The target was the tr-type G domain of probable translation initiation factor IF-2 from Methanosarcina acetivorans. Its site was a broad surface of helices, strands and loops, mixing hydrophobic patches with charged residues.

Target sequence: LRTPIVCVMGHVDHGKTTLLDKIRGTAIVSGEAGAITQHIGATEVPIDVIVNKLGDPKLRDRFMVPGLLFIDTPGHHAFTTLRSRGGALADLAIVVVDINEGFKPQTYESLQILKRFKTPFVVVANKIDRIGGWASQKDMPFAATFKKQSPDVQGRLETKLYEVIGELYNQGFAAERYDRVTNFQKTLGVVPASAVTGEGIPDVLMVLLGLAQKFLE

Starting minibinder, 91 residues in four helices: MLTEKQKEYSLKNRKKNYEHILERYEEVAEEIEGDEEEKEEIKKEGQEVADEVLEGLEKNLTPEGLEKLAAIFKYASPELLDFLREILKER

In silico complex, binder last:
Amino acid sequence: LRTPIVCVMGHVDHGKTTLLDKIRGTAIVSGEAGAITQHIGATEVPIDVIVNKLGDPKLRDRFMVPGLLFIDTPGHHAFTTLRSRGGALADLAIVVVDINEGFKPQTYESLQILKRFKTPFVVVANKIDRIGGWASQKDMPFAATFKKQSPDVQGRLETKLYEVIGELYNQGFAAERYDRVTNFQKTLGVVPASAVTGEGIPDVLMVLLGLAQKFLE
Amino acid sequence: MLTEKQKEYSLKNRKKNYEHILERYEEVAEEIEGDEEEKEEIKKEGQEVADEVLEGLEKNLTPEGLEKLAAIFKYASPELLDFLREILKER
């Protein structure tokens, strides 16, 4: 089977590049002044890398996909078709939204493209580390790090998250926090995450892997 | 350290990814009601994208890179595992 192509979409400065860098392990390079790349970055997450860490060998036999292939869509003019039709190229997509800023023009554009091409996608509510009082726990899954936050901080996250979810409803998408979704064929999963701290990144990859397995036959 | 099977898998998968990208760009070109010049430009972009992806994959497939990818799952939790099982069950 082919490795599903995952495109990352969303508004500028909402963390698309940081998310991809976290997955690629290249965050050190992005610290240089003027380090905006015009080249397509690509990385593959092999299924065996994921499954061997889960500790359940029966899961390995359930996966038909060899992994996930992430493609960065650069801002270079020569890639106009990839940007404007990224949903058609991709088997799956991520839409990155800064949880603190909410939807911006390119967020709406991304959703329109994905709706047109009926591309399955997950929403990443990024930059949860900037929520007031958030106690960052490097690389922890969202399910784990959320439980360690105070009730006040949990409440602040929920407020901001459901503003994002509300706007998804305004755009015609039923959506819910990923761990509260009962039917991914009808409801978008929203994953709170921080590309900077790595929190929630395991959850994003797992949701994508599950969607890949469910939707790509 | 990459095993021989990991190297063989990676090489085989790179070829599949290259062909997959080209196929998707050809599908996009066929969906457009534009003229042949527009369709040819889309296919040219597809070639450029496929070449760039292949180069990027060669840079990322290292023992160091694989360790960084594996570290993303360092703290996989029972809840996350149960979540994945539920998604797969609905198939």

All structures and outcomes here were computed, so treat them as plausible predictions that nobody has measured. Each trial was compared with the parent sequence, meaning the best design up to that point, and only improvements were carried forward.

## Trial 1: Tyr9Glu + Phe73Asn

Binder Tyr9 rested on target Pro66, and Phe73 sat among target Ile50, Lys53, Leu205 and Met206. The pair hurt predicted binding. The variant could not be placed reliably, plausibly because a small amide was a poor substitute for a ring in that greasy patch, though Tyr9Glu may have contributed.

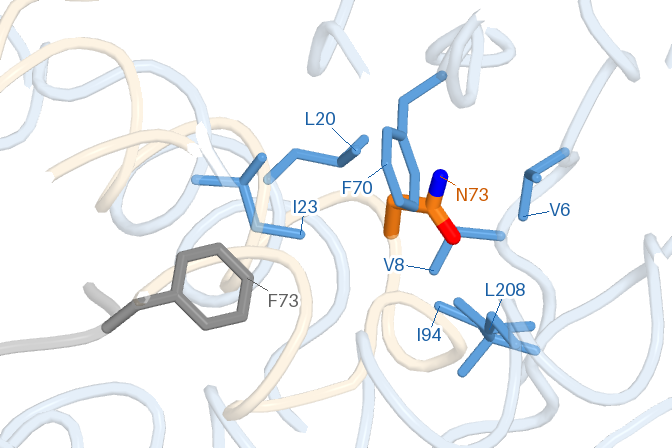
Phe73Asn overlaid on the parent's pose near target Leu20, Ile23 and Leu208, with the old side chain gray, the new one orange and target residues blue. The close-ups each come from a single predicted structure, whose polar contacts are dashed; the text follows the consensus of the predictions, so the two can differ.

## Trial 2: Arg24Gln + Tyr75Asn

Binder Arg24 formed a salt bridge with target Asp91 and hydrogen bonds to the backbone of target Ala88 and Leu89. Tyr75 lay against target Asp139, Met140 and Pro141. The variant was expected to bind about as tightly as the parent sequence. Gln24 only grazed the target and Asn75 kept just Met140, suggesting that neither original side chain was essential.

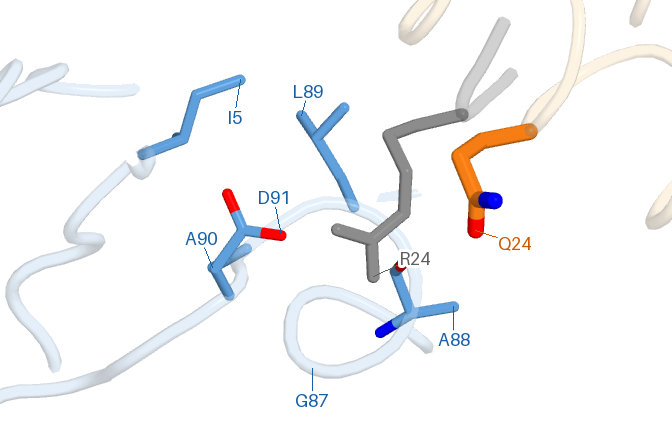
Arg24Gln beside target Ala88, Leu89 and Asp91.

## Trial 3: Asn17His + Glu23Tyr

In binder helix 1, Asn17 touched target Leu69 and Glu23 paired with target Arg2. These mutations were predicted to leave binding essentially unchanged. Tyr23 made no lasting contact, while His17 reached target Thr3 and hydrogen-bonded to target Glu44. Binder Asn13 lost its bonds to both, so gains and losses may have cancelled.

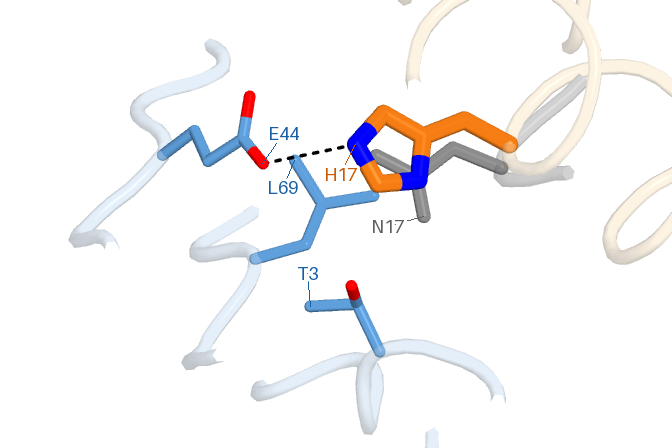
Asn17His with target Thr3, Glu44 and Leu69.

## Trial 4: Ile72Tyr

Ile72, in binder helix 3, nestled against target Ile23, Ile201, Pro202 and Leu205. Modelled binding with tyrosine was on par with the parent sequence. The ring kept Ile201 and Pro202 but exchanged the others for target Asp139, apparently an even trade.

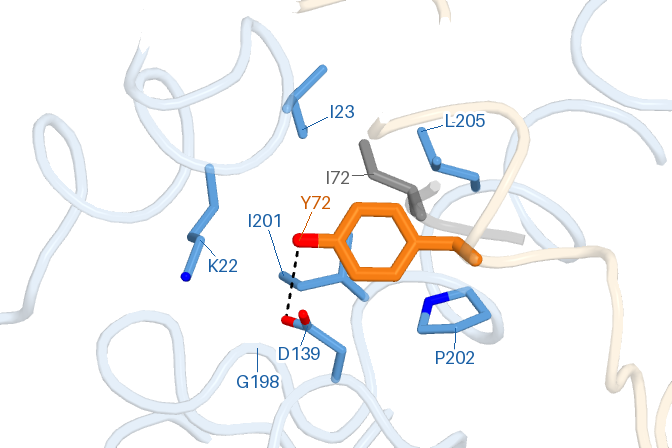
Ile72Tyr among target Ile23, Asp139, Ile201 and Pro202.

## Trial 5: His20Glu + Leu57Phe

Binder His20 hydrogen-bonded to target Arg2 and touched target Ile5, while Leu57 covered target strand residues Ala42, Thr43, Glu44 and Leu69. Together the mutations weakened computed binding. No dependable pose emerged, so contacts could not distinguish the loss of a ring at 20 from possible crowding at 57.

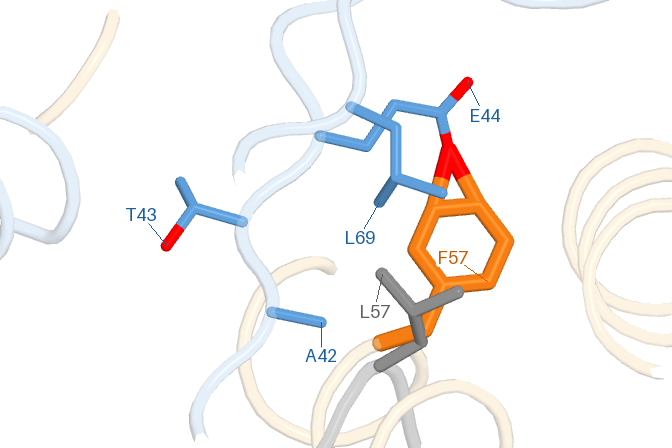
Leu57Phe with target Ala42, Thr43, Glu44 and Leu69.

## Trial 6: Glu48Lys + Leu57Val

Binder Glu48 had no steady partner, and Leu57 lay across the target strands. One would have expected this variant to hold on about as well as the parent sequence. Lys48 stayed unengaged and the shorter Val57 merely brushed target Ala42 and Glu44, implying that leucine's packing added little.

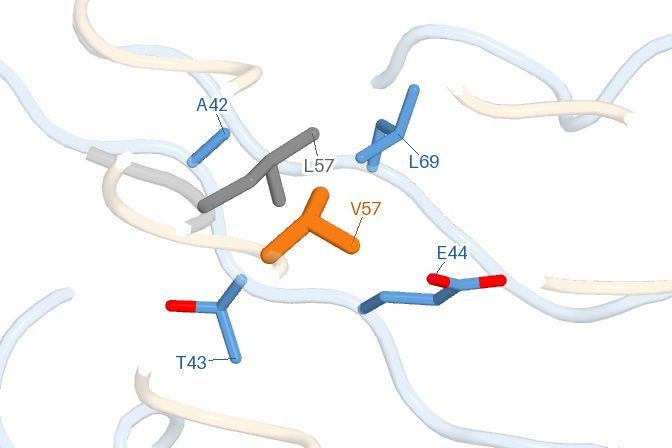
Leu57Val near target Ala42 and Glu44.

## Trial 7: Lys89Glu + Glu90Gly

Near the binder's C-terminus, Lys89 had no stable contact, while Glu90 held target Lys214 through a salt bridge and a backbone hydrogen bond. The prediction was a better binder, and both mutations were kept. Glu89 lightly touched target Arg62, Gly90 skimmed target Thr182 and Lys214, and binder Arg91 gained a hydrogen bond to the backbone of target Asp179. An acid may have suited Arg62, or flexible glycine may have let the tail settle.

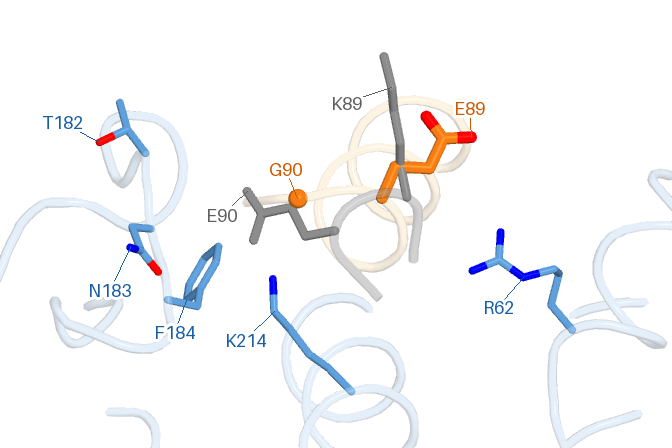
Lys89Glu + Glu90Gly with target Arg62, Thr182 and Lys214.

## Trial 8: Ser10Asp + Ile72Phe

Binder Ser10 lacked a regular partner, and Ile72 occupied the hydrophobic patch around target Pro202. Predicted binding was far weaker than for the parent sequence, with no trustworthy pose. Since tyrosine had been tolerated at 72, suspicion fell more on Asp10, which target Glu44 and Asp48 could have repelled.

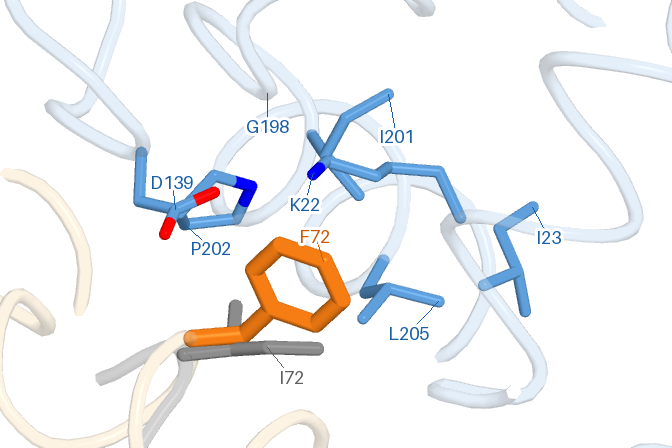
Ile72Phe amid target Ile23, Ile201, Pro202 and Leu205.

## Trial 9: Leu69Tyr + Leu80Ile

Binder Leu69 met target Val45 and Val49, and Leu80 fitted against target Pro141, Pro202, Asp203 and Met206. Changing both badly hurt predicted binding and left the pose uncertain. Tyrosine's bulk may not have fitted, or isoleucine, which branches close to the backbone, may have disturbed the packing of helix 4.

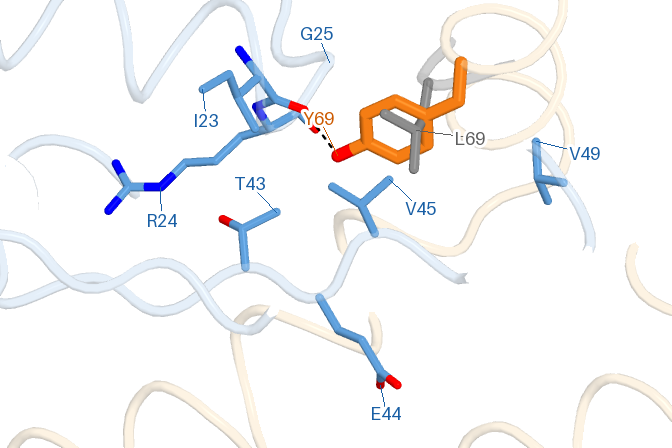
Leu69Tyr near target Ile23, Val45 and Val49.

## Trial 10: Leu57Asp + Ile87Lys

Binder Leu57 touched target Thr43 and Glu44. Ile87 contacted target Phe184 and Gly210, and its backbone bonded to target Lys214. Expected affinity roughly matched that of the parent sequence. Asp57 disengaged, Lys87 lay along target Thr182 and Phe184, and the binder shifted. New contacts, including a hydrogen bond from binder Tyr9 to target Asp48, perhaps compensated.

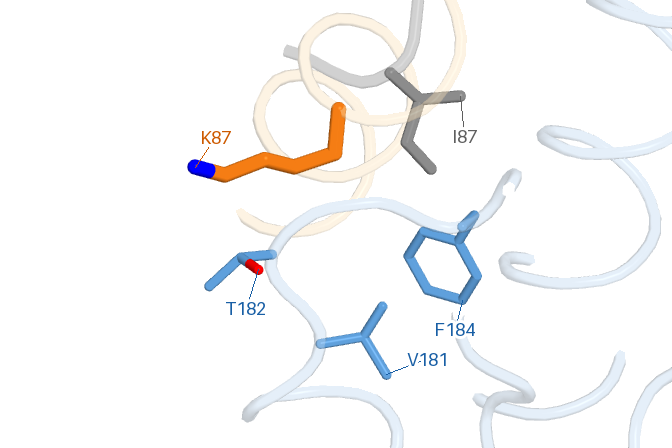
Ile87Lys by target Val181, Thr182 and Phe184, with the old binder laid onto the new pose.

## Trial 11: Arg85Tyr

Arg85, in binder helix 4, formed a salt bridge with target Asp56. Tyrosine was predicted to make a better binder and joined the parent sequence. It hydrogen-bonded to Asp56 and packed against that residue and target Leu59 and Arg62. This single mutation probably helped by adding a ring's contact surface while retaining a polar link.

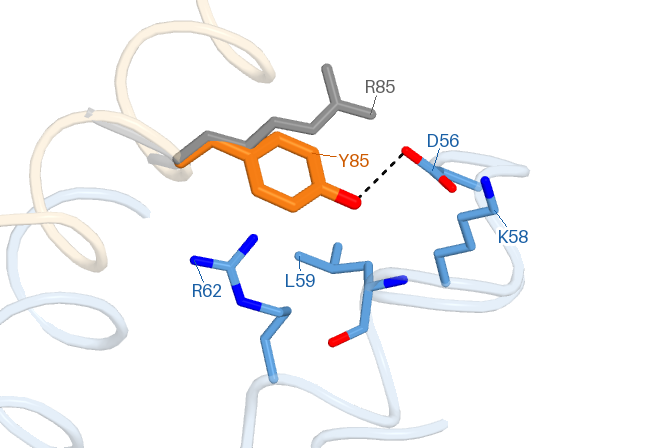
Arg85Tyr with target Asp56, Leu59 and Arg62.

## Trial 12: Ser10Tyr + Asn60Gln

Binder Ser10 was still unengaged, while Asn60 touched target Arg24 and bonded to the backbone of target Ala42. Modelled binding was far stronger than for the parent sequence, and both mutations were carried forward. Tyr10 spread over target Pro46, Asp48 and Pro66, hydrogen-bonding to the latter two, and Gln60 bonded to the backbone of target Glu44. Covering the prolines with a ring seemed the likelier cause, although it was not tested alone.

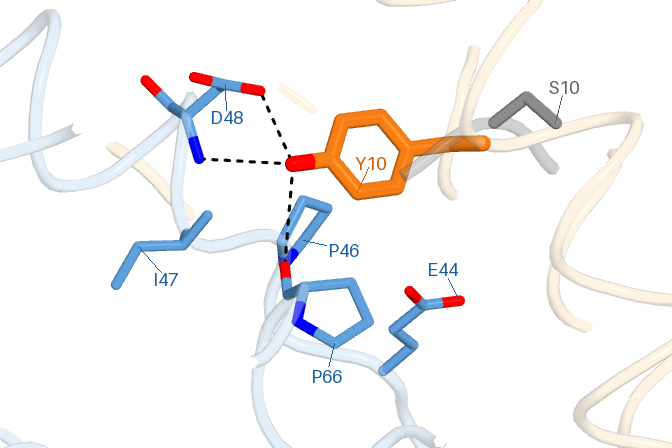
Ser10Tyr beside target Pro46, Asp48 and Pro66.

## Trial 13: His20Tyr + Val28Ile

Binder His20 leaned on target Arg2 and Ile5 and bonded to the backbone of target Thr3. Val28 touched target Arg85, Ala88 and Leu89. The pair helped predicted binding and was retained. Tyr20 kept both packing partners and hydrogen-bonded to Arg2, while Ile28 met target Thr81 and Arg85. Either larger side chain could have seated helix 1 better, and binder Arg14 also gained a salt bridge to target Glu44.

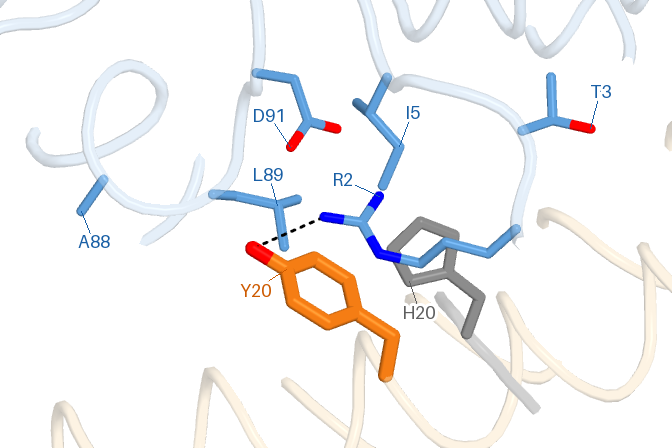
His20Tyr with target Arg2, Thr3 and Ile5.

## Trial 14: Tyr75Val + Tyr85Asn

Binder Tyr75 rested on target Asp139 and Met140, and Tyr85 on target Asp56, Leu59 and Arg62. The variant was expected to bind more weakly than the parent sequence. Val75 touched only target Pro141, and Asn85 offered just a hydrogen bond to Arg62. Losing the ring at 75 had been tolerated earlier, so the lost packing at 85 probably mattered more.

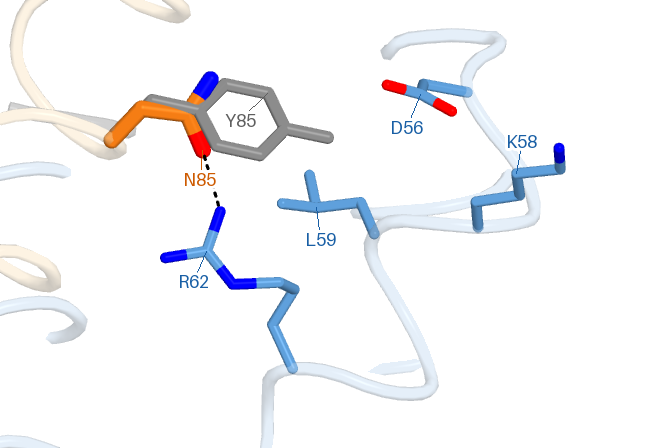
Tyr85Asn near target Asp56, Leu59 and Arg62.

## Trial 15: Gln6Ser + Tyr20Glu

Binder Gln6 hydrogen-bonded to target Asp48, and Tyr20 engaged target Arg2 and Ile5. The mutations were predicted to give a much poorer binder. Ser6 scarcely reached Asp48, while Glu20 formed a salt bridge with Arg2 but lost Ile5. The charge pair apparently could not make up for the missing ring, the shortened side chain at 6, or both.

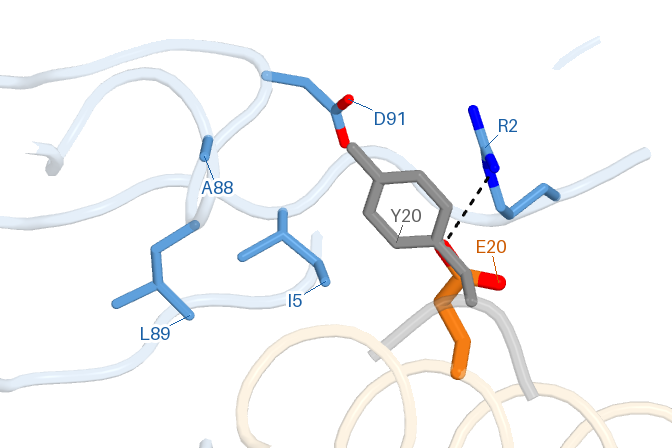
Tyr20Glu with target Arg2, Ile5 and Asp91.

## Trial 16: Asn13Ala + Tyr20Lys

Binder Asn13 touched target Pro66, and Tyr20 again sat against target Arg2 and Ile5. Computed binding was far weaker than for the parent sequence, and no reliable arrangement was found. Lysine would have removed the ring and put a positive charge near Arg2, a plausible penalty, though Asn13Ala could have shared the blame.

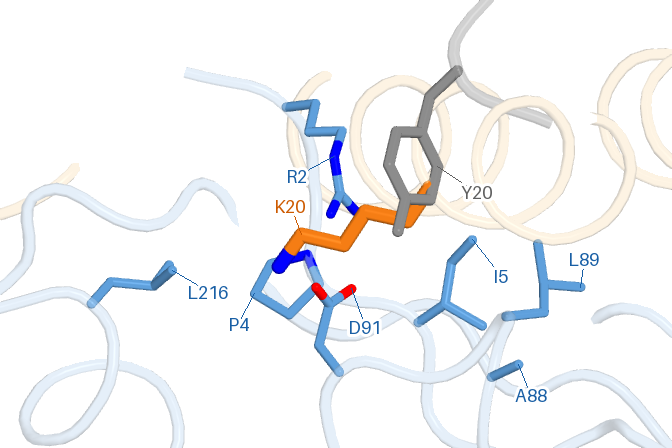
Tyr20Lys overlaid on the parent's pose near target Arg2, Pro4 and Ile5.

## Trial 17: Asn17Ile + Glu45His

Binder Asn17 contacted target Arg2, Thr3 and Leu69, bonding to the Thr3 backbone. Glu45 touched target Phe79 and hydrogen-bonded to the backbone of target Thr80, Thr81 and Leu82, plus the Thr81 side chain. The mutations sharply reduced predicted binding, leaving no convincing pose. Histidine probably could not mimic a carboxylate gathering backbone amides, and isoleucine's side chain could not hydrogen-bond, so either might have been responsible.

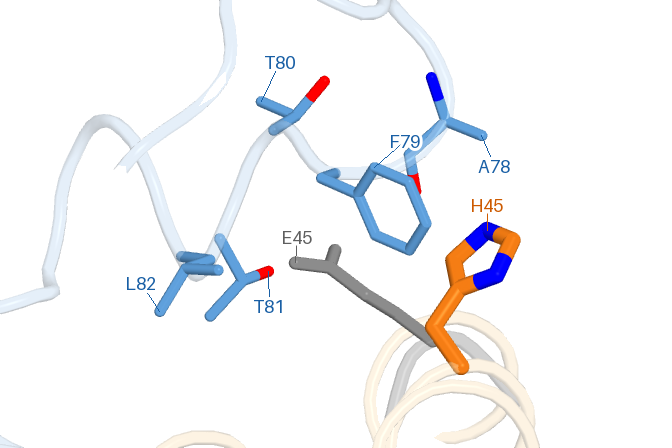
Glu45His overlaid on the parent's pose by target Phe79, Thr80, Thr81 and Leu82.

## The best design and its interface

The best design came from trial 13 and was predicted to bind far better than the start. It carried Ser10Tyr + His20Tyr + Val28Ile + Asn60Gln + Arg85Tyr + Lys89Glu + Glu90Gly.

Final sequence: MLTEKQKEYYLKNRKKNYEYILERYEEIAEEIEGDEEEKEEIKKEGQEVADEVLEGLEKQLTPEGLEKLAAIFKYASPELLDFLYEILEGR

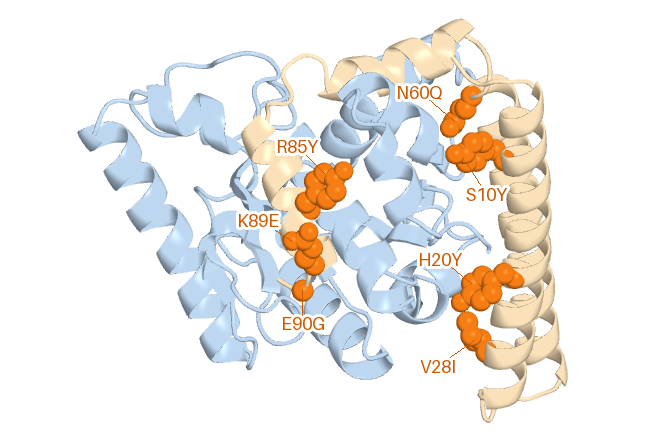
The final complex, with the target pale blue, the binder pale orange and the mutated side chains as orange spheres.

The predictions favored tyrosine where the target offered a packing surface beside a hydrogen-bond partner: binder position 10 at target Pro46, Asp48 and Pro66, position 20 at target Arg2 and Ile5, and position 85 at target Asp56, Leu59 and Arg62. Only the last was tested alone.

They also favored keeping hydrophobic binder Phe73 and Leu80 against target Pro202 and Met206, binder Leu69 against target Val45, and the carboxylate of binder Glu45 at the backbone around target Thr81. An acid followed by glycine suited binder positions 89 and 90. All of this rested on paired mutations.

Binder positions 24, 57 and 75 appeared more forgiving. The changes to avoid, judging from the pairs with weaker predicted binding, were either charge at 20, an acid at 10, and small polar replacements for the rings at 73 and 85.